# Reading a nanobody interface on an archaeal ribosomal-family protein, one mutation at a time

The surface in question is mixed. A helix offers small and greasy residues with an acidic one among them, a neighbouring strand adds a basic residue beside nonpolar ones, and nearby loops contribute an aromatic ring and more greasy surface. It belongs to a ribosomal protein eL8/eL30/eS12/Gadd45 domain-containing protein from a Nitrososphaeria archaeon, and the binder covering it is a nanobody.

Every structure and every outcome here is computed; no laboratory measurement of binding backs any of them.

Target sequence: MYTWRRKALSRTEDEALLQGIESSLGVITKTGKIVFGARNVEWALRGRRVKVVLTAKNAPPAIRARICSLTSKKGIPTFKSHKSNMELGEECGRPHMISTLAILDFGGSLVGQRLK

Starting nanobody sequence: QVQLQESGGGLVQPGGSLRLSCAASGDVRKIILEGWYRQSPGKQRELVATIVGLGGGPHVYSVKGRFTISRENAKNAWYLQMNSLKPEDTGVYYCHALDFDFRASWGQGTQVTVSS

Structure prediction before any mutation:
Amino acid sequence: MYTWRRKALSRTEDEALLQGIESSLGVITKTGKIVFGARNVEWALRGRRVKVVLTAKNAPPAIRARICSLTSKKGIPTFKSHKSNMELGEECGRPHMISTLAILDFGGSLVGQRLK
Amino acid sequence: QVQLQESGGGLVQPGGSLRLSCAASGDVRKIILEGWYRQSPGKQRELVATIVGLGGGPHVYSVKGRFTISRENAKNAWYLQMNSLKPEDTGVYYCHALDFDFRASWGQGTQVTVSS
Repeated sequence: MYTWRRKALSRTEDEALLQGIESSLGVITKTGKIVFGARNVEWALRGRRVKVVLTAKNAPPAIRARICSLTSKKGIPTFKSHKSNMELGEECGRPHMISTLAILDFGGSLVGQRLK
Repeated sequence: QVQLQESGGGLVQPGGSLRLSCAASGDVRKIILEGWYRQSPGKQRELVATIVGLGGGPHVYSVKGRFTISRENAKNAWYLQMNSLKPEDTGVYYCHALDFDFRASWGQGTQVTVSS
């Protein structure tokens, strides 16, 4: 039942969603739940309900490959961010670089009744 | 579950305009992406325009510059403004929503016919 179709998204739809997520990282950090770091993301993928995973533009290929292997098995969308690990750290209000993150809860306003 | 209902289709002359409406009901707070697709005779369903909103504000994408998507939060509705219509725009137009678990909801479709 949880074998949901991420394949239902078109390429343009994926890009729109990625850009929306990237511009919302600050709000999601404050009002939702994000797990930072490849090891922490791998742990979350095994035991928590992960909604989506982002990897930095410059994330090590081996780390990205391992994350994609895990997320593919669970049907969890994984995006390669347009942002570097430094930029992702900044967007999330963190003083360090972030190569991988997982969103567990989008938090705040959702598109439905609250989007302006 | 999210239910979607389109309206506003019809017959229009080339160069004319139409405004399609999509009304959403049910679990509308779960929606993170709204869109419009169309299916022309003999072709596959294709994305026309989409809005993604995740706390940080809306990101709008339209495949055709003559078409504009917009949202009215108070009514849980979004619209497709179609200007300078051409015969090749003829088809069935579907509103579409994606929730935060990436589950799609579709309207029943509304016919748009552009013919002299």

Residues are numbered sequentially along each chain, not by an antibody scheme.

In the starting model, the binder's CDR1 places Ile32 on the target's Leu17 and Leu110, and Leu33 on Glu13. In CDR2, Val52 covers target Ala16 and Leu17, while Leu54 meets Gly20, Ile21 and Phe106. In CDR3, His96 hydrogen-bonds to target Glu13, Phe100 lies on Phe106, Asp101 forms a salt bridge with Lys51, and Phe102 covers Val52 and Pro77. Each design below changes the parent sequence, meaning the best sequence so far.

## I32Q + G53P

What happens when CDR1 Ile32 becomes glutamine and CDR2 Gly53 becomes proline? In the parent sequence, Ile32 packs against the target's Leu17 and Leu110, and Gly53 shares a backbone-to-backbone hydrogen bond with Val111.

Prediction: the design is predicted to destabilize the complex, so the parent sequence stays. The model finds no reliable placement, and new contacts cannot be read. Glutamine is polar where isoleucine met two leucines, and proline stiffens the backbone; either may contribute, and the pair cannot be separated.

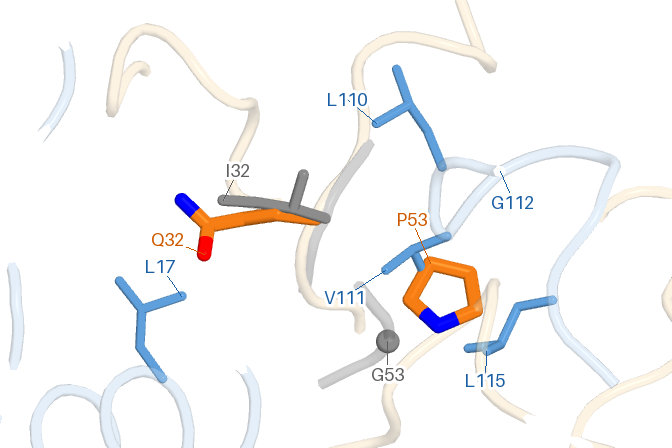
Close-up of I32Q + G53P laid onto the earlier pose, with the old side chains gray, the new ones orange, and target residues including Leu17, Leu110 and Val111 blue. In every panel, a dashed line is a polar contact in that particular model; some don't hold up in repeat predictions, and the text doesn't count them.

## F102V

Can a smaller nonpolar side chain do the work of Phe102? This CDR3 ring packs on the target's Val52 and Pro77.

Prediction: F102V is predicted to destabilize the complex and is not kept. The modelled position is too uncertain to list contacts for Val102. Valine stays nonpolar but is much smaller than phenylalanine, so it probably covers less of this patch.

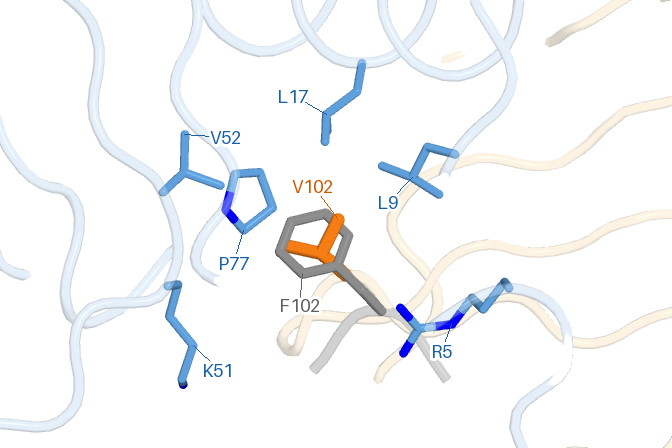
Close-up of F102V, with target residues including Leu17, Val52 and Pro77.

## L54Y

How does the CDR2 tip respond when Leu54 becomes tyrosine? The leucine sits against target Gly20, Ile21 and Phe106.

Prediction: this mutation is predicted to strongly destabilize the complex, and the parent sequence is unchanged. No trustworthy pose emerges. Tyrosine is bulkier than leucine and carries a polar hydroxyl, which may suit this snug, mostly nonpolar site poorly.

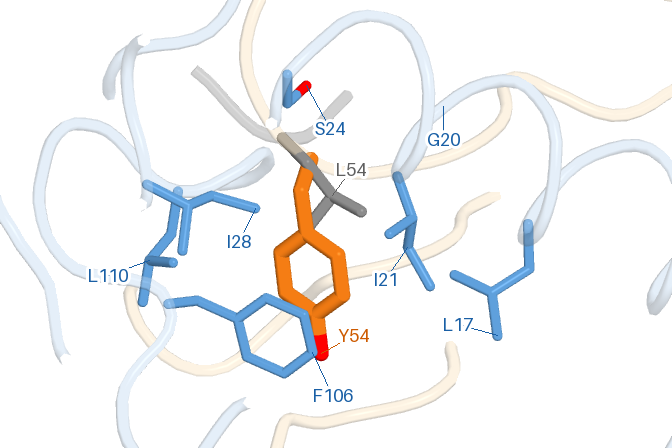
Close-up of L54Y laid onto the earlier pose, with target residues including Gly20, Ile21 and Phe106.

## H96I

What if CDR3 His96 becomes isoleucine? The histidine forms a hydrogen bond to the target's Glu13.

Prediction: the complex is predicted to be destabilized, and His96 remains. The model does not commit to a placement for this design. Isoleucine's side chain cannot hydrogen-bond, so the likely cost is a lost partner for the acidic Glu13.

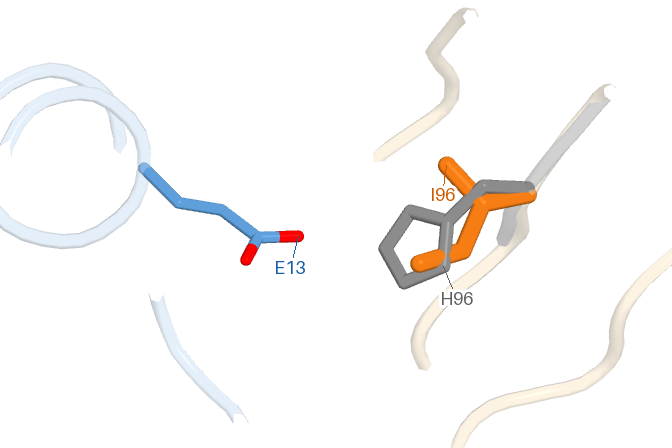
Close-up of H96I laid onto the earlier pose, with target Glu13.

## R29K + F102R

What does a positive charge do at position 102, when CDR1 Arg29 also becomes lysine? Arg29 makes only slight contact with target Leu110 and Gln113, whereas Phe102 packs on Val52 and Pro77.

Prediction: the pair is predicted to strongly destabilize the complex; neither mutation is carried forward. The computed pose is again unreliable. Arginine puts charge where the phenylalanine met nonpolar residues, a plausible cause, though R29K was not tested alone.

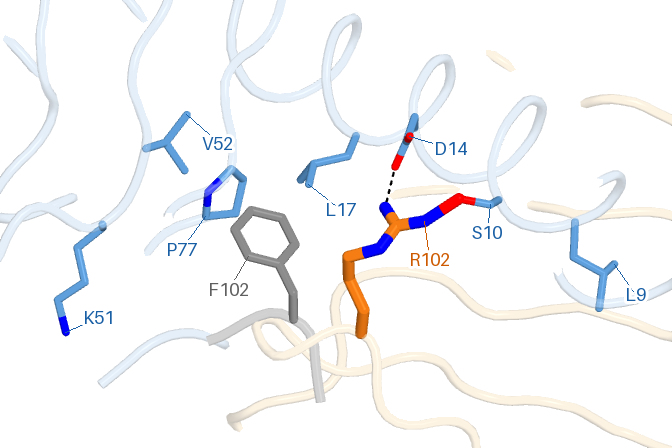
Close-up of F102R, with target residues including Leu17, Lys51, Val52 and Pro77.

## G55I + D101S

Here CDR2 Gly55 becomes isoleucine while CDR3 Asp101 becomes serine. What might each change cost or gain? Gly55 lies lightly beside the target's Ser24 and Ser109; Asp101 holds a salt bridge with Lys51.

Prediction: the design is predicted to destabilize the complex, and both original residues stay. The new contacts cannot be resolved with confidence. Serine has no charge to pair with Lys51, which may matter, but the bulkier residue at 55 could be equally to blame.

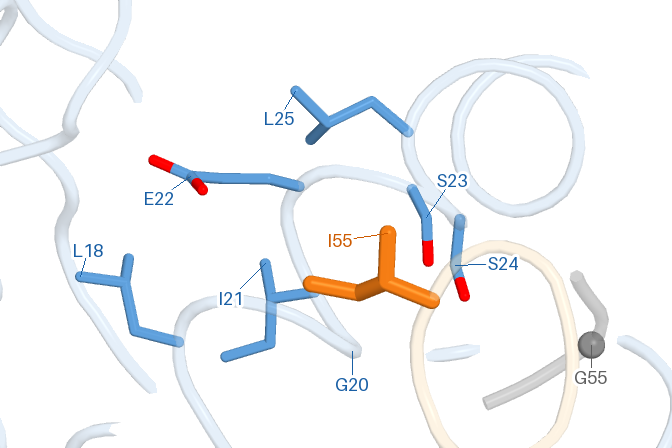
Close-up of G55I laid onto the earlier pose, with target residues including Gly20, Ile21, Ser23 and Ser24.

## F100D

Should an aromatic ring in CDR3 give way to an acid? Phe100 packs on the target's Phe106, with the basic Lys51 in the same region.

Prediction: F100D is predicted to strongly stabilize the complex, and it joins the parent sequence. Asp100 forms a salt bridge with target Lys51 and still touches Phe106. Binder Asp101 also gains a salt bridge with Arg49, while framework Asn73 loses its contact with Gln113. The likely reason is charge: an acid suits this basic edge of the target.

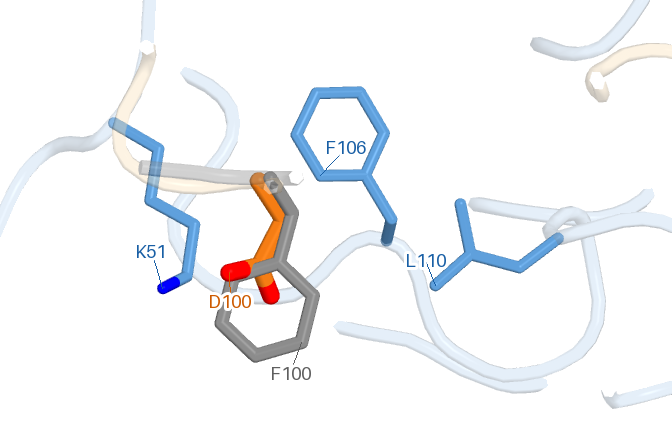
Close-up of F100D, with target residues Lys51, Phe106 and Leu110.

## D100K

What if the charge at position 100 is reversed? The parent sequence now has Asp100, which pairs with target Lys51 and touches Phe106.

Prediction: D100K is predicted to strongly destabilize the complex, so Asp100 is retained. The model offers no dependable pose. Lysine would bring like charge towards Lys51, and repulsion is the probable problem.

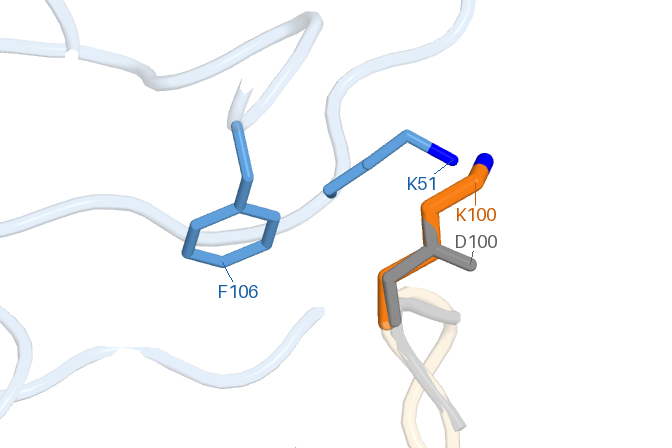
Close-up of D100K laid onto the earlier pose, with target residues Lys51 and Phe106.

## G57T

Does a CDR2 residue away from the main contacts matter? Gly57 has no steady contact with the target, and the mutation makes it threonine.

Prediction: G57T is predicted to leave the complex's stability about the same, and it is not carried forward. Thr57 finds no steady contact either. Elsewhere, Leu54 gains a backbone hydrogen bond to target Ser24, and the His59 side chain gains one to the backbone of Gln19, but these shifts bring no clear predicted benefit.

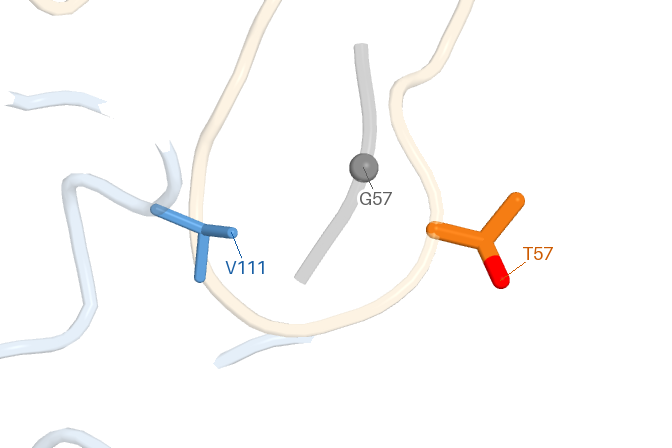
Close-up of G57T, with target Val111.

## L54W

Could a larger nonpolar surface serve at position 54? In the current parent sequence, Leu54 packs on the target's Gly20, Ile21, Phe106, Ser109 and Leu110.

Prediction: L54W is predicted to destabilize the complex, and leucine stays. Trp54 does reach Leu17, Gly20, Ile21, Ser24 and Phe106. However, Gly55 loses its backbone hydrogen bond to Ser24, and Tyr61 loses its contacts with Ala16 and Gln19. Tryptophan's bulk may disturb the neighbouring fit.

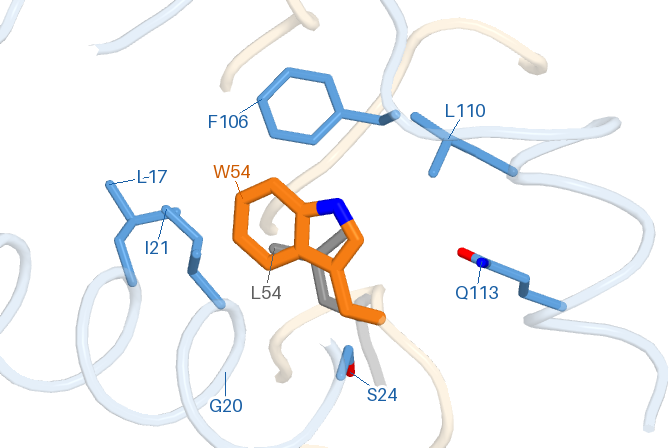
Close-up of L54W, with target residues including Leu17, Gly20, Ile21 and Phe106.

## L54T + F102W

What if one nonpolar anchor shrinks while another grows? Leu54 still covers Gly20, Ile21, Phe106, Ser109 and Leu110 of the target, and Phe102 now packs on Leu17, Val52, Pro77 and Phe106. They become threonine and tryptophan.

Prediction: the combination is predicted to strongly destabilize the complex, and neither mutation is kept. No clear interface can be read from the model. Threonine is smaller and more polar than leucine, while tryptophan is larger than phenylalanine; the shares of blame are unknown.

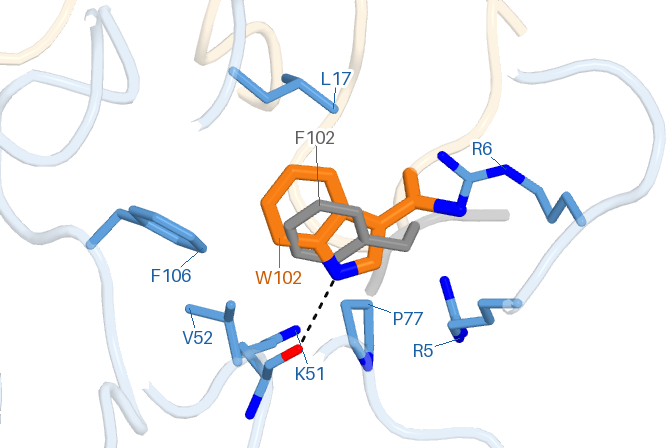
Close-up of F102W, with target residues including Leu17, Val52, Pro77 and Phe106.

## L54D

Acid helps opposite Lys51, so can it also replace Leu54? That leucine's surroundings are the target's Gly20, Ile21, Phe106, Ser109 and Leu110.

Prediction: L54D is predicted to strongly destabilize the complex, and the parent sequence does not change. The model gives no credible placement. A charged side chain probably fares badly beside nonpolar Ile21, Phe106 and Leu110.

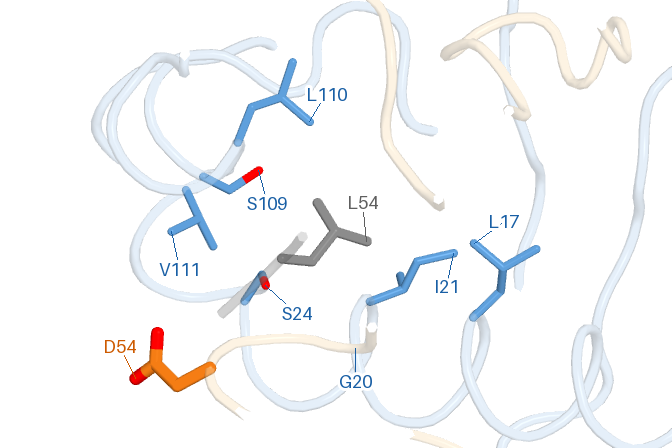
Close-up of L54D laid onto the earlier pose, with target residues including Gly20, Ile21, Ser109 and Leu110.

## G53S

What does a small polar side chain do at CDR2 position 53? Gly53 has no side chain to offer, but its backbone hydrogen-bonds with the backbone of target Val111.

Prediction: G53S is predicted to stabilize the complex, and Ser53 enters the parent sequence. The serine itself only grazes Leu110. Nearby, Gly56 gains a backbone hydrogen bond to Ser24, and His59 contacts and hydrogen-bonds to Gln19; meanwhile Leu54 loses Leu110, Gly55 loses Ser24 and Tyr61 loses Ala16. These mixed changes do not clearly explain the improvement.

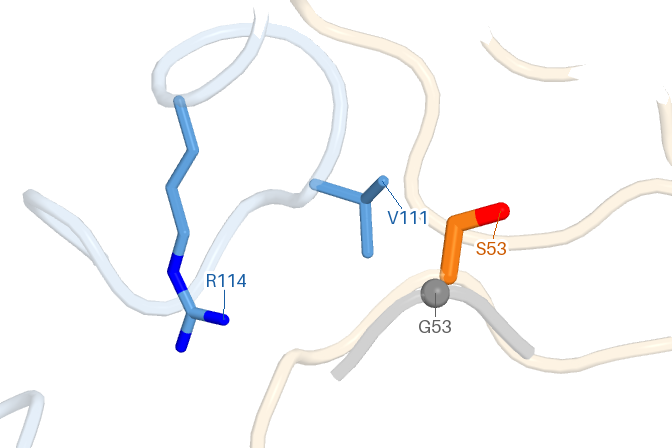
Close-up of G53S, with target residues Val111 and Arg114.

## T50L + S53N

Now two CDR2 positions change together. Thr50 just reaches the target's Ala16, and Ser53 just reaches Leu110. What could leucine and asparagine add?

Prediction: the pair is predicted to stabilize the complex, and both mutations are carried forward. Leu50 packs on target Glu13 and Ala16. Asn53 packs on Arg114, and its backbone hydrogen-bonds to the same residue. Some contacts made by Leu47, Gly55 and His59 disappear. Fuller contact at both positions is a reasonable explanation, but the credit cannot be divided.

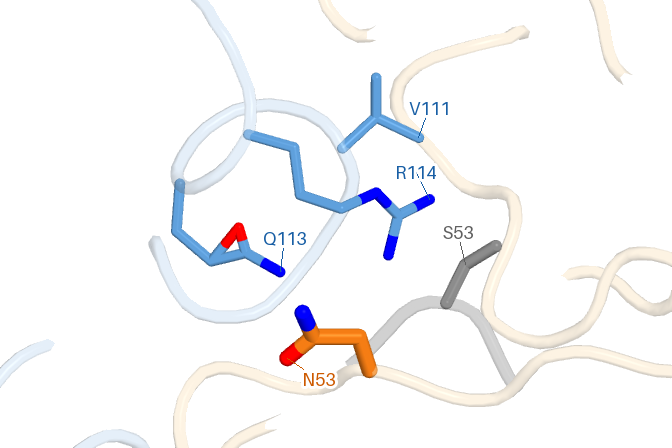
Close-up of S53N, with target residues Val111, Gln113 and Arg114.

## L98V

How much does the size of a nonpolar CDR3 side chain count? Leu98 packs on the target's Glu13 and Leu17, and valine is slightly smaller.

Prediction: L98V is predicted to strongly destabilize the complex, and Leu98 stays. The binder is modelled in a different pose, with Val98 against target Cys68. Valine's smaller size may weaken the original packing, but the contacts do not explain so large a shift.

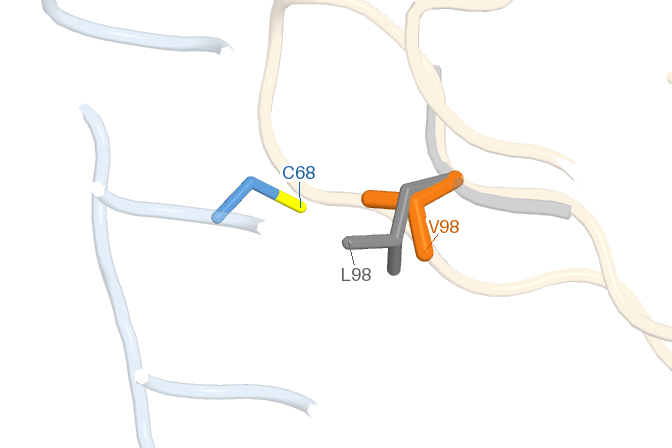
Close-up of L98V, with the old binder laid onto the new pose and target Cys68 shown.

## V52E

Can CDR2 Val52 become glutamate? The valine packs on the target's Ala16 and Leu17.

Prediction: V52E is predicted to strongly destabilize the complex and is set aside. Glu52 keeps Ala16 but loses Leu17. Leu54 gains Gly20 and Leu110, yet the backbone hydrogen bonds from Leu54 and Gly56 to Ser24 vanish, as does Leu50's contact with Ala16. A charged group is likely a poor match for nonpolar Ala16 and Leu17.

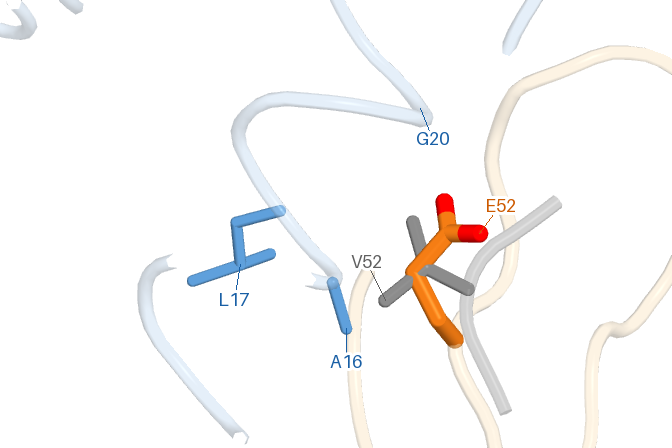
Close-up of V52E, with target residues Ala16, Leu17 and Gly20.

## D101E

If the charge stays but the side chain lengthens, what changes? CDR3 Asp101 forms salt bridges with the target's Arg49 and Lys51.

Prediction: D101E is predicted to be nearly neutral for the complex, and Asp101 remains in the parent sequence. Glu101 keeps both salt bridges. Retaining the negative charge probably explains the similar result.

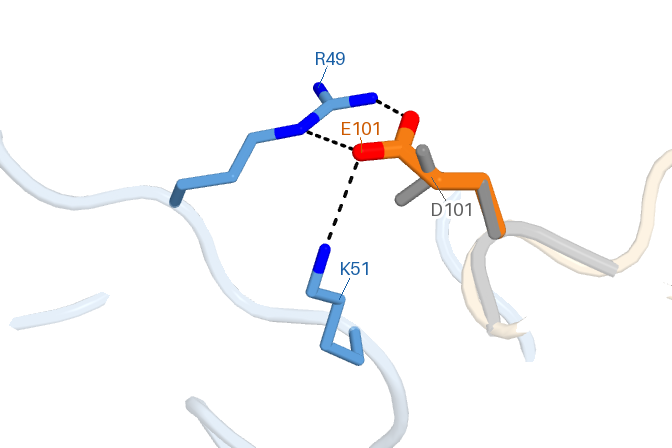
Close-up of D101E, with target residues Arg49 and Lys51.

## L54Q

Can glutamine, close to leucine in size but polar, fill position 54? Leu54 now packs on target Ile21 and Phe106, and its backbone hydrogen-bonds to Ser24.

Prediction: L54Q is predicted to strongly destabilize the complex, so leucine is retained. The model cannot place this binder dependably. With size roughly matched, polarity beside Ile21 and Phe106 is the likelier difficulty.

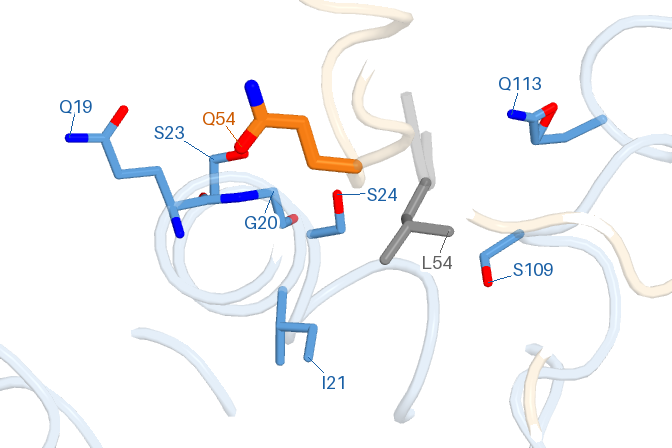
Close-up of L54Q laid onto the earlier pose, with target residues including Gly20, Ile21, Ser24 and Ser109.

## L54K + G56R

What do two positive charges do in CDR2? Leu54 has the contacts just described, and Gly56 contributes its own backbone hydrogen bond to the target's Ser24.

Prediction: the pair is predicted to strongly destabilize the complex, and neither mutation is adopted. The modelled pose changes, and neither Lys54 nor Arg56 keeps a steady target contact. Lysine's charge is a poor substitute for leucine's nonpolar surface, but the effect of G56R remains unisolated.

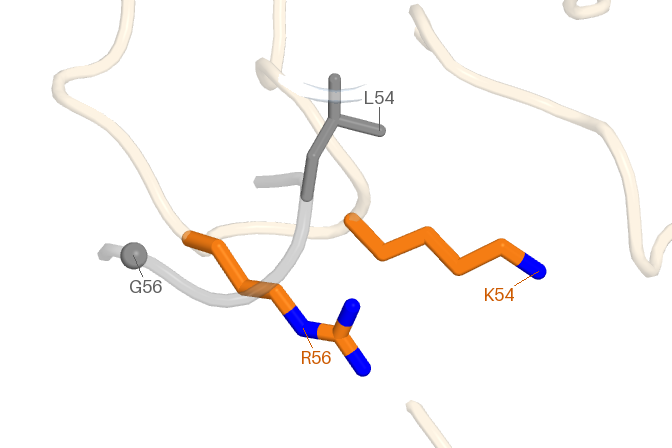
Close-up of L54K + G56R, with the old binder laid onto the new pose and no target residue close enough to be drawn.

## The final design

The best design carries T50L + G53N + F100D relative to the start; position 53 passed through serine on its way to asparagine. It is predicted to strongly stabilize the complex compared with the starting nanobody, and the model is confident in its interface.

Final nanobody sequence: QVQLQESGGGLVQPGGSLRLSCAASGDVRKIILEGWYRQSPGKQRELVALIVNLGGGPHVYSVKGRFTISRENAKNAWYLQMNSLKPEDTGVYYCHALDDDFRASWGQGTQVTVSS

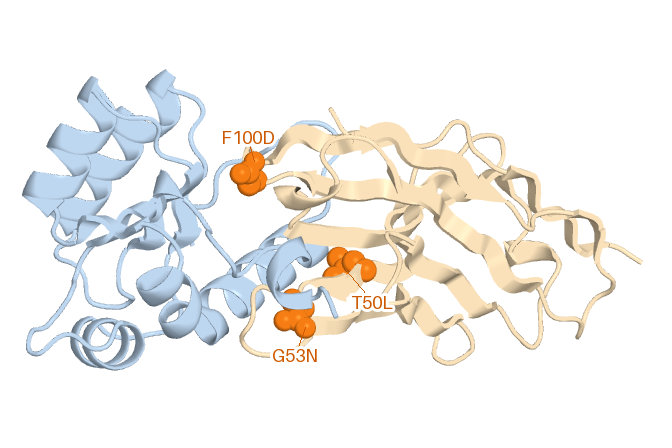
The whole final complex, with the target pale blue, the binder pale orange, and side chains that differ from the start shown as orange spheres.

## What this target wants from a binder

The predictions favor a nonpolar core flanked by negative charge. At binder position 54, leucine does best: aromatic, polar and charged replacements all fare worse, alone or in pairs. Position 52 favors valine over glutamate where it meets target Ala16 and Leu17, and position 98 favors leucine even over valine. Position 102 favors phenylalanine; valine alone does worse, while arginine and tryptophan were tried only alongside other mutations.

Facing target Lys51 and Arg49, the predictions favor acids. Aspartate at 100 is far better than phenylalanine or lysine, and at 101 aspartate and glutamate perform alike. The D101S result is less certain because G55I came with it. Histidine at 96 is favored over isoleucine opposite target Glu13.

Position 53 favors serine over glycine; asparagine gains further only together with Leu50, so those two are best treated as a pair. Proline at 53 and glutamine at 32 did poorly together, leaving each unresolved. Position 57 tolerates threonine without clear benefit.

Above all, the predictions advise against placing charge in the nonpolar core, or positive charge beside Lys51.